# Fitting an antibody to a mercury-binding protein

The bacterial periplasmic mercury ion-binding protein poses a problem of mixed chemistry. Its small surface puts cysteines and oily side chains among polar and charged groups, so an antibody must cover the nonpolar parts while replacing the hydrogen bonds that the polar parts make with water.

Target sequence: MKKIALLTLLALTSLTAFAKQQTVTLVVPTMNCVTCPFTVKKALQNVEGVSKAEVTFETKLAVVTFDDEKTTVNTLTEATKNVGYPSTIK

Starting antibody Fv: VH: QVQLVQSGAEVKKPGASVKVSCKAFGYTFTNSVMHWVRQAPGQGLEWVGWIYPASGETRYAQKFQGRVTMTRDTSISTAYMELSRLRSDDTAVYYCARHSGSEDGGMTMYWGQGTMVTVSS VL: DIQMTQSPSSVSASVGDRVTIACQASQSIDDILNWYQQRPGKAPQLLIYKASTLHSGVPSRFSGSGSGTDFTLTINSLQPEDFATYYCQQLYGDPLTFGGGTKLEIK

Modelled complex:
Amino acid sequence: MKKIALLTLLALTSLTAFAKQQTVTLVVPTMNCVTCPFTVKKALQNVEGVSKAEVTFETKLAVVTFDDEKTTVNTLTEATKNVGYPSTIK
Amino acid sequence: QVQLVQSGAEVKKPGASVKVSCKAFGYTFTNSVMHWVRQAPGQGLEWVGWIYPASGETRYAQKFQGRVTMTRDTSISTAYMELSRLRSDDTAVYYCARHSGSEDGGMTMYWGQGTMVTVSS
Amino acid sequence: DIQMTQSPSSVSASVGDRVTIACQASQSIDDILNWYQQRPGKAPQLLIYKASTLHSGVPSRFSGSGSGTDFTLTINSLQPEDFATYYCQQLYGDPLTFGGGTKLEIK
């Protein structure tokens, strides 16, 4: 009788690749002009891992969807700060 | 510390084009919208449009659509405004102006010294 | 487009006078309004932003007020260097628009 060991199949299916989209809201209180949201949006979109940035003049908010394996909230707030629009997580 | 230095005065004939330059100093050129504003002799200020230097995206006032092109060269921190098919009523001083950085949330504008463009036959 | 109506178009005044310049928007612009001073042959210089905040280095004799559609620039105790043209500008709507200007002349 031949015994067959099936020990390696589970090791080959052990994928830890885990790209999870996160959504945060940033408060950007200094967006005081009609072109301000454009600058903020472009700064956020330029960050690697950001898939969506919805920036609203009336609310002073930036809603950002990003891959948390590629970037962080601190990188997002630094991006807006670097273009003159400091932000904080809501 | 912020300074915008514009190209010199131009004299053009009707139907020609003019290209005005604006070189930025003392801030990160790509980080804020650059506006262009003109002022005819003895008249008020008139917005022409803006460019976002990082992307090159532009917006023009409707009256200039089809005649104005705004560009930039980020390697030399310079914005350009080209106005074609010039008419005598395009005679004006042309200013570049940029929004300030973080101090005032983009409300303030810093202006170049202006470029006189004279269109005469 | 948001129309900015500025009045008066000109005013004559003496050193030491108080002058008030008005600016009216065709729709609400909240407080998203700037005031500029322009001396002959020079680029405009910012005086006041966000309707009432003095720009760095601007003398306290300048003040701004208003919100919504009605805005005022006041100059208390005019000085010789204050004789210039003054413009309001809204930054709330695209396109950006300016008032027609108020020329302040020495009496």
């Amino acid at each position: 009788m031949k015994k067959i060991a099936l020990l390696t199949l589970l090791a080959l299916t052990s994928l830890t690749a885990f790209a999870k989209q996160q959504t945060v809201t940033l408060v950007v209180p200094t967006m005081n002009c009609v072109t301000c949201p454009f600058t903020v949006k472009k700064a956020l979109q330029n960050v690697e891992g950001v898939s969506k940035a919805e920036v609203t003049f009336e609310t002073k908010l930036a809603v950002v969807t990003f891959d948390d394996e590629k970037t962080t909230v601190n990188t997002l707030t630094e991006a807006t700060k670097n273009v003159g629009y400091p932000s904080t997580i809501k | 510390q912020v300074q915008l230095v514009q190209s010199g005065a131009e004299v053009k004939k009707p139907g020609a084009s003019v290209k005005v330059s604006c070189k930025a100093f003392g801030y990160t050129f790509t980080n804020s919208v650059m506006h262009w504003v003109r002022q005819a002799p003895g008249q008020g200020l008139e917005w022409v449009g803006w460019i976002y230097p990082a992307s090159g995206e532009t917006r023009y006032a409707q009256k200039f659509q089809g005649r104005v092109t705004m560009t930039r060269d980020t390697s030399i921190s310079t914005a350009y405004m080209e106005l074609s098919r010039l008419r005598s009523d395009d005679t004006a001083v042309y200013y570049c102006a940029r929004h300030s950085g973080s101090e005032d949330g983009g409300m303030t504008m810093y202006w170049g010294q202006g470029t006189m463009v004279t269109v005469s036959s | 487009d948001i129309q900015m109506t500025q009045s008066p178009s000109s005013v004559s005044a003496s050193v030491g006078d108080r002058v008030t310049i008005a600016c009216q928007a065709s729709q609400s612009i909240d407080d998203i309004l700037n005031w500029y001073q322009q001396r002959p042959g020079k680029a405009p210089q910012l005086l006041i932003y966000k309707a009432s905040t003095l720009h760095s280095g601007v003398p306290s004799r300048f003040s701004g007020s208003g919100s919504g559609t009605d805005f005022t620039l006041t100059i208390n105790s005019l000085q010789p260097e204050d004789f210039a043209t003054y413009y309001c500008q809204q930054l709330y709507g695209d396109p950006l628009t300016f008032g027609g200007g108020t020329k302040l002349e020495i009496k």

All structures and binding outcomes here are computer predictions, not measurements. HC and LC mark the antibody's heavy and light chains, each numbered sequentially, and residues without a chain label belong to the target. Each step edits the baseline, meaning the best design so far.

## 1. HC G101A and M109L

Q: What comes of adding a methyl group with HC G101A and a branched side chain with HC M109L, both in CDR-H3?

A: The pair scores below the baseline and is dropped. Neither the starting antibody nor this variant can be placed reliably on the target, so contacts cannot explain why.

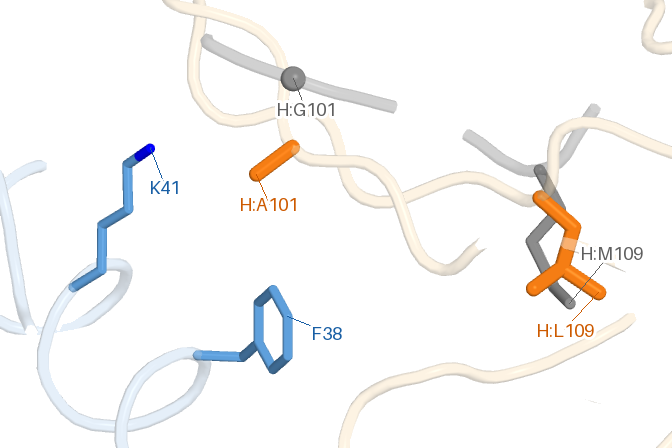
HC G101A and M109L near target Phe38 and Lys41, with the old binder laid onto the new pose, old side chains gray, new ones orange and target residues blue. These views use one predicted model apiece and draw its polar contacts as dashes; the discussion ignores those that don't recur across predictions.

## 2. HC W50G and LC Y92I

Q: What if two aromatic side chains go, through HC W50G in CDR-H2 and LC Y92I in CDR-L3?

A: This scores below the baseline, so both aromatics stay. Lost packing surface is a possible cause, but the pose remains uncertain and the edits cannot be separated.

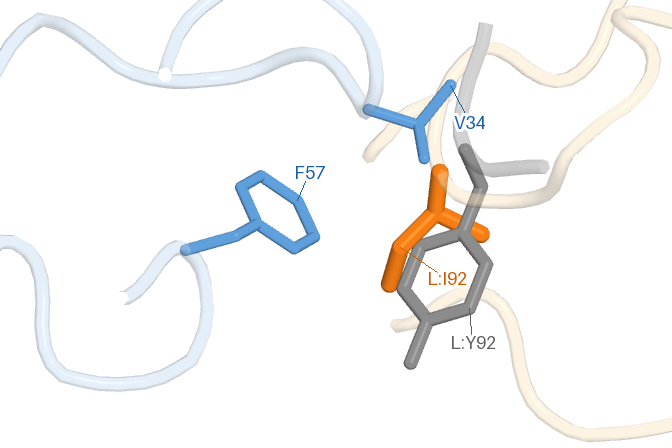
LC Y92I with target Val34 and Phe57.

## 3. HC H99Q and S102W

Q: How does CDR-H3 respond to HC H99Q together with HC S102W?

A: The design scores about level with the baseline, which stands. Trading imidazole for an amide and a hydroxyl for an indole yields no dependable binding arrangement.

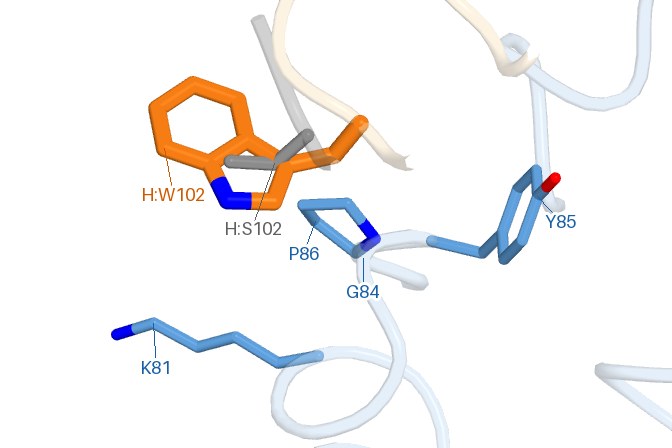
HC S102W with target Lys81, Gly84, Tyr85 and Pro86.

## 4. HC Y52R and G101A

Q: What happens when HC Y52R puts a positive charge in CDR-H2, alongside HC G101A?

A: The variant scores below the baseline and is set aside, still without trustworthy contacts. Both designs containing HC Ala101 lose ground, though neither tests it alone.

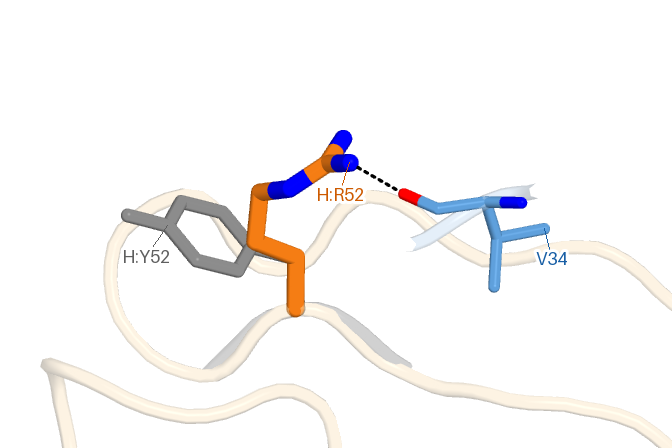
HC Y52R near target Val34, with the old binder laid onto the new pose.

## 5. HC S102W

Q: What does HC S102W do by itself?

A: It scores much the same as the baseline and is not kept. The pose is still unsettled, and comparison with step 3 suggests that HC H99Q also matters little in this background.

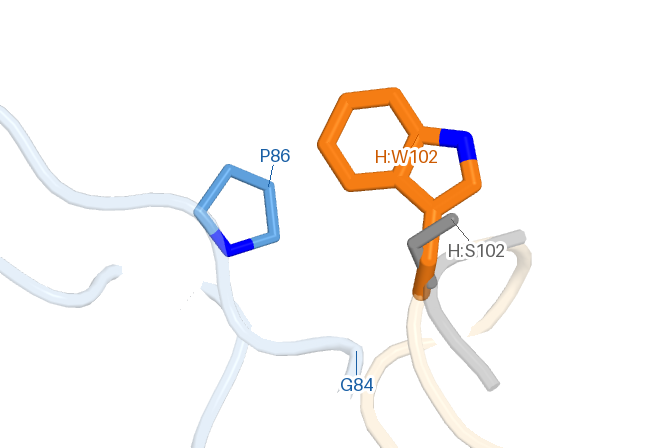
HC S102W with target Gly84 and Pro86.

## 6. LC Y92L and G93I

Q: How does a more aliphatic CDR-L3 fare, with LC Y92L and G93I?

A: It scores roughly even with the baseline, so nothing changes. Two branched, oily side chains are not enough to define where the antibody sits.

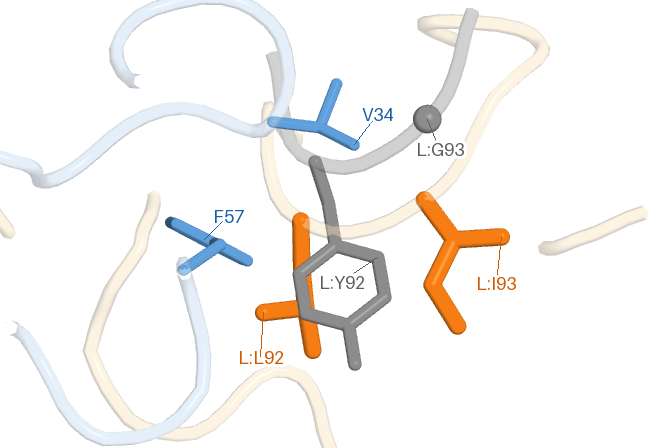
LC Y92L and G93I with target Val34 and Phe57.

## 7. LC D94I

Q: What if LC D94I replaces an acid in CDR-L3 with a hydrocarbon?

A: The edit scores below the baseline and is discarded. The position may prefer a polar or charged group, although no reliable contacts support that inference.

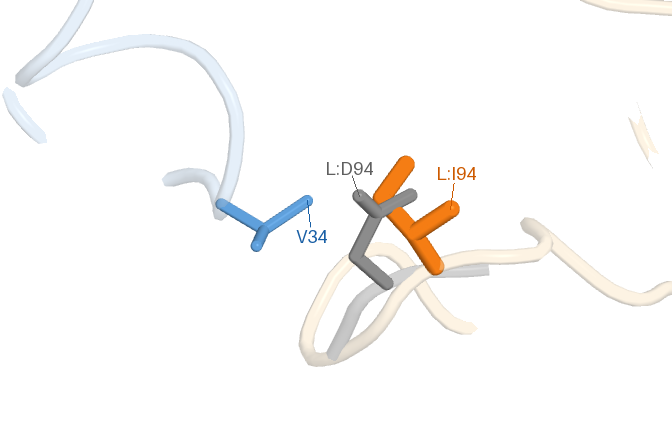
LC D94I with target Val34.

## 8. HC V33Y

Q: What follows from enlarging a CDR-H1 side chain with HC V33Y?

A: Tyrosine scores below the baseline's valine, which stays. The ring may be too bulky, but the placement is too doubtful to show this.

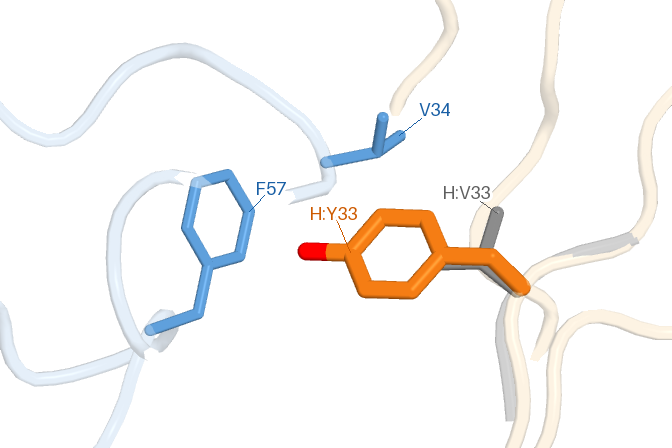
HC V33Y near target Val34 and Phe57, with the old binder laid onto the new pose.

## 9. HC M109L

Q: How does HC M109L behave without its partner from step 1?

A: It scores below the baseline and is dropped again. This edit could therefore account for the decline in step 1. Perhaps flexible methionine supports CDR-H3 better, but there are no firm contacts to consult.

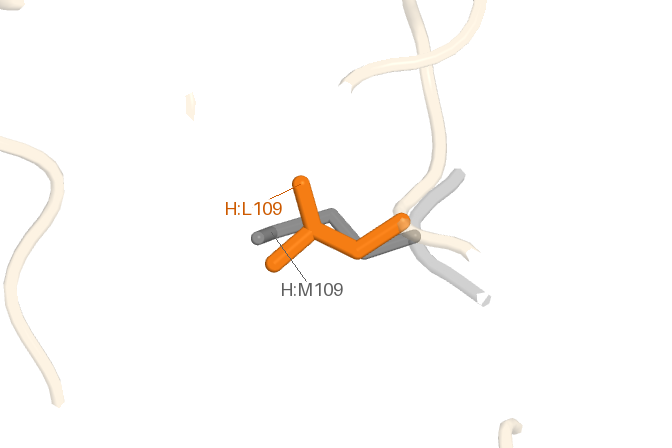
HC M109L, with the old binder laid onto the new pose and no target residue close enough to draw.

## 10. LC D94E

Q: What does LC D94E do by keeping the charge and adding one methylene?

A: It scores far above the baseline and takes its place. The antibody now has a well-defined predicted pose, with LC Glu94 resting against Val34.

Of the three residues tried here, isoleucine does worst and glutamate best, so oiliness alone is not the explanation. Glutamate's longer stem plausibly reaches the valine while leaving its charged tip in water.

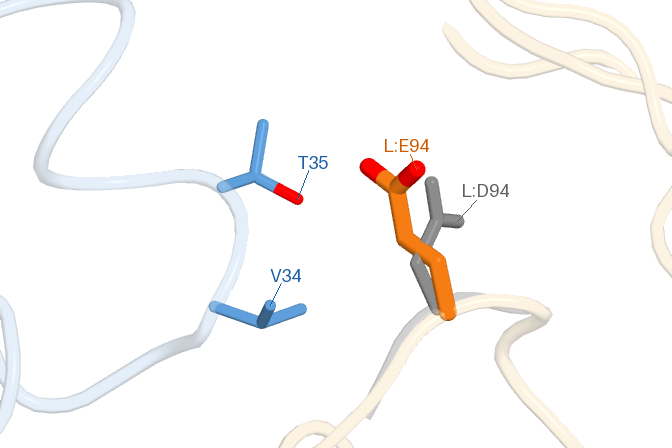
LC D94E with target Val34 and Thr35.

## 11. HC S102W

Q: With LC Glu94 in place, how does HC S102W fare?

A: This time it scores below the baseline, and serine stays. HC Ser102 only grazes Gly84, whereas tryptophan lies against Lys81 and Gly84, and HC Tyr52 gains contact with Thr39. The added contacts do not explain the decline, and they show that touching more of the target need not improve predicted binding.

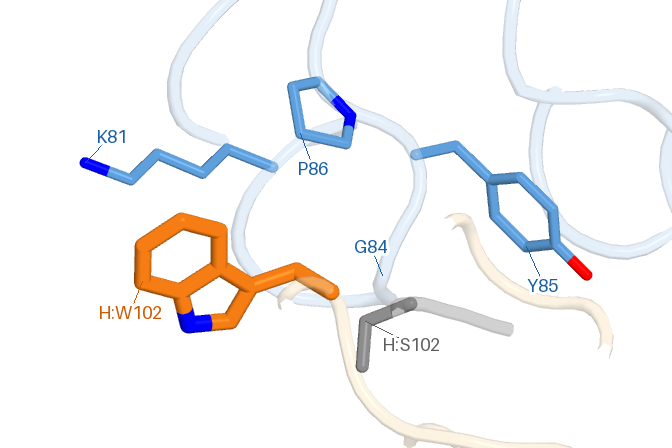
HC S102W with target Lys81, Gly84, Tyr85 and Pro86.

## 12. HC S32H and G106H

Q: What comes of two histidines, HC S32H in CDR-H1 and HC G106H in CDR-H3?

A: Together they score above the baseline, and both are carried forward. HC Ser32 has no lasting target contact, but the longer histidine meets Thr39 and hydrogen-bonds to it. HC Gly106 brushes Thr30, Cys33, Cys36 and Tyr85, while its replacement holds no steady contact.

Nearby, the HC Asn31 backbone gains a hydrogen bond to Thr39, HC Val33 settles against Phe38, and HC Tyr52 bonds to the Phe38 backbone. HC Asn31 loses its bond to the Asn82 backbone, and HC Glu57 loses its salt bridge with Lys42. HC His32 is the more visible contributor, but neither edit is tested alone.

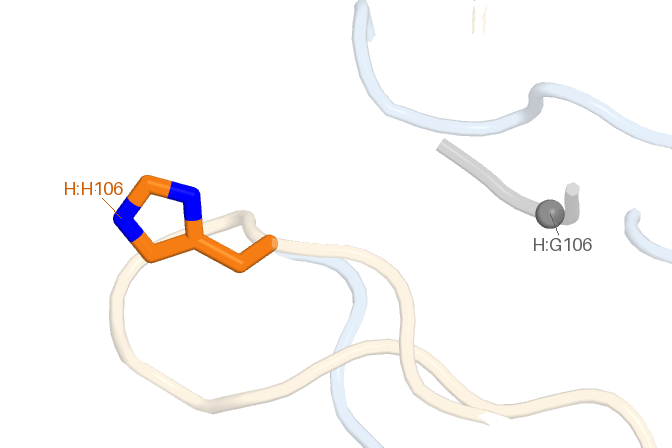
HC G106H, with the old binder laid onto the new pose and no target residue close enough to draw.

## 13. HC N31E and G101I

Q: What if HC N31E adds charge to CDR-H1 while HC G101I adds bulk to CDR-H3?

A: The variant scores far below the baseline and is rejected. In the baseline, HC Asn31 hydrogen-bonds to Lys42 and, through its backbone, to Thr39, while HC Gly101 skims Gly84 and Tyr85. After the edits, no credible pose remains. Isoleucine may crowd that close approach, consistent with both alanine variants, but the glutamate could also be responsible.

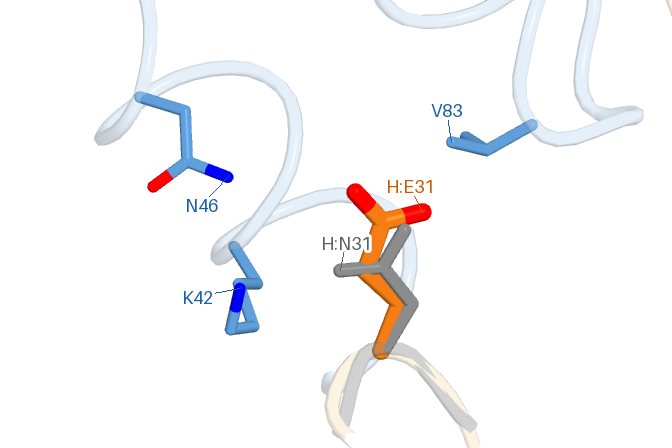
HC N31E near target Lys42, Asn46 and Val83, with the variant laid onto the earlier design's pose.

## 14. HC T30Q and LC Y92L

Q: How do HC T30Q in CDR-H1 and LC Y92L in CDR-L3 fare together?

A: They score below the baseline, and neither is kept. The faint contact between HC Thr30 and Lys42 disappears with glutamine. LC Leu92 still lies against Phe57, perhaps less effectively than an aromatic ring. Either edit could carry the cost, and the same leucine brings no evident penalty in the unsettled design of step 6.

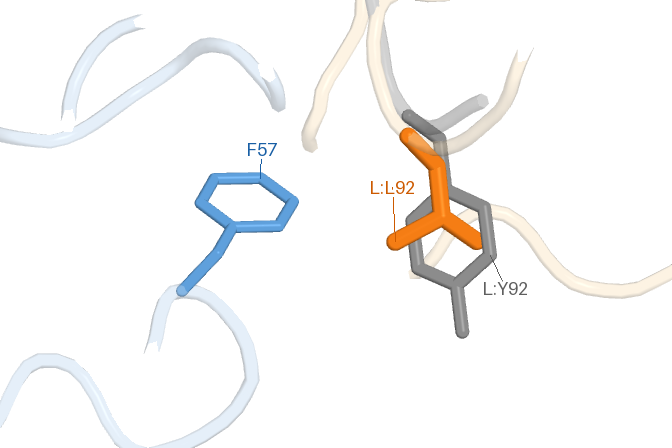
LC Y92L with target Phe57.

## 15. HC Y52D and LC G93D

Q: What do two aspartates do, HC Y52D in CDR-H2 and LC G93D in CDR-L3?

A: This design scores below the baseline and is dropped. HC Asp52 forms a salt bridge with Lys42 but gives up tyrosine's packing and hydrogen bond with Phe38. LC residue 93 only grazes Val34 either way. An ion pair, which must compete with water, may not repay the lost ring, though the second acid could contribute too.

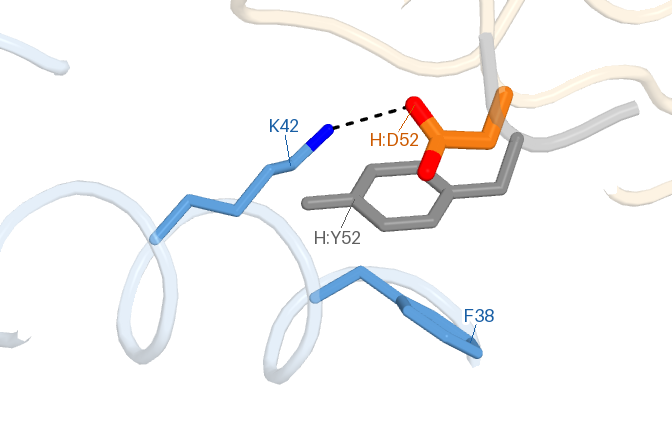
HC Y52D with target Phe38 and Lys42.

## 16. LC L91D and G93S

Q: What happens when LC L91D and G93S make CDR-L3 more polar?

A: The pair scores above the baseline and is adopted. LC Asp91 keeps leucine's contact with Cys33 and its backbone-to-backbone hydrogen bond with Val34, and adds a side-chain bond to the Val34 backbone. A carboxylate is a natural partner for an exposed backbone NH. LC Ser93, like glycine, touches Val34 only lightly.

Elsewhere, HC His32 meets Val83, LC Glu94 renews its packing against Val34, and HC Glu57 recovers its salt bridge with Lys42. The hydrogen bonds from HC Asn31 to Thr39 and from HC Tyr52 to Phe38 are lost, as is the contact of HC Ala54 with Lys42. The aspartate's new bond is a plausible cause of the gain, but the result belongs to both edits.

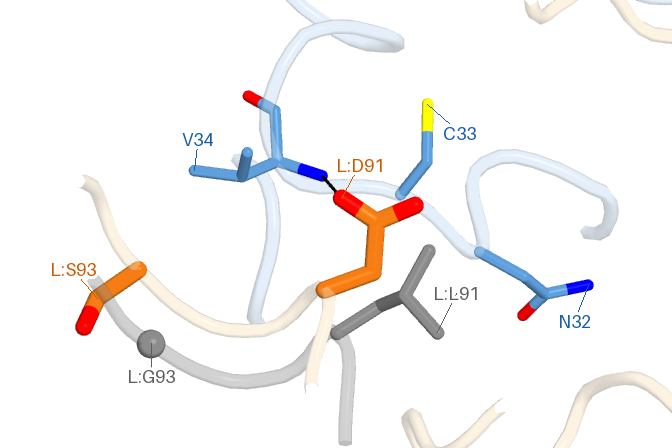
LC L91D and G93S with target Asn32, Cys33 and Val34.

## What this target wants

The best design comes from step 16 and scores far above the start, with a confidently predicted interface. It carries HC S32H and G106H, plus LC L91D, G93S and D94E.

Final sequence: VH: QVQLVQSGAEVKKPGASVKVSCKAFGYTFTNHVMHWVRQAPGQGLEWVGWIYPASGETRYAQKFQGRVTMTRDTSISTAYMELSRLRSDDTAVYYCARHSGSEDGHMTMYWGQGTMVTVSS VL: DIQMTQSPSSVSASVGDRVTIACQASQSIDDILNWYQQRPGKAPQLLIYKASTLHSGVPSRFSGSGSGTDFTLTINSLQPEDFATYYCQQDYSEPLTFGGGTKLEIK

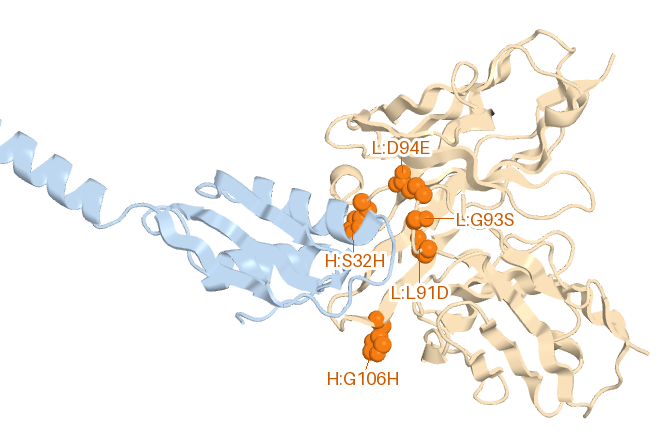
The whole final complex, with the target pale blue, the binder pale orange and side chains that differ from the start as orange spheres.

The predictions favor a CDR-L3 that combines packing with polarity around Cys33 and Val34. The clearest evidence is for the longer acid, LC Glu94, the only gain from a single edit. LC Asp91 supplies a short hydrogen-bond acceptor, and LC Leu96 adds nonpolar contact with Val34. Nearby, LC Ile32 meets Asn32 and Phe57, LC Lys50 meets Asn32, and HC His99 rests on Cys33.

Around Phe38, the favored design gathers compact HC Val33 and aromatic HC Trp50 and Tyr52, while acidic HC Glu57 pairs with Lys42. HC Asn31 and His32 cover Val83. Small residues appear to suit HC positions 101 and 102, whose backbones hydrogen-bond to Tyr85 and Gly84 respectively, next to the contact of HC Glu103 with Lys81.

Single edits argue against tryptophan at HC 102 and, in the starting background, against tyrosine at HC 33, leucine at HC 109 and isoleucine at LC 94. Paired edits caution more tentatively against enlarging HC Gly101 or removing the rings at HC 50, HC 52 and LC 92. Overall, predicted binding improves where new polar groups fit in while the main packing is preserved.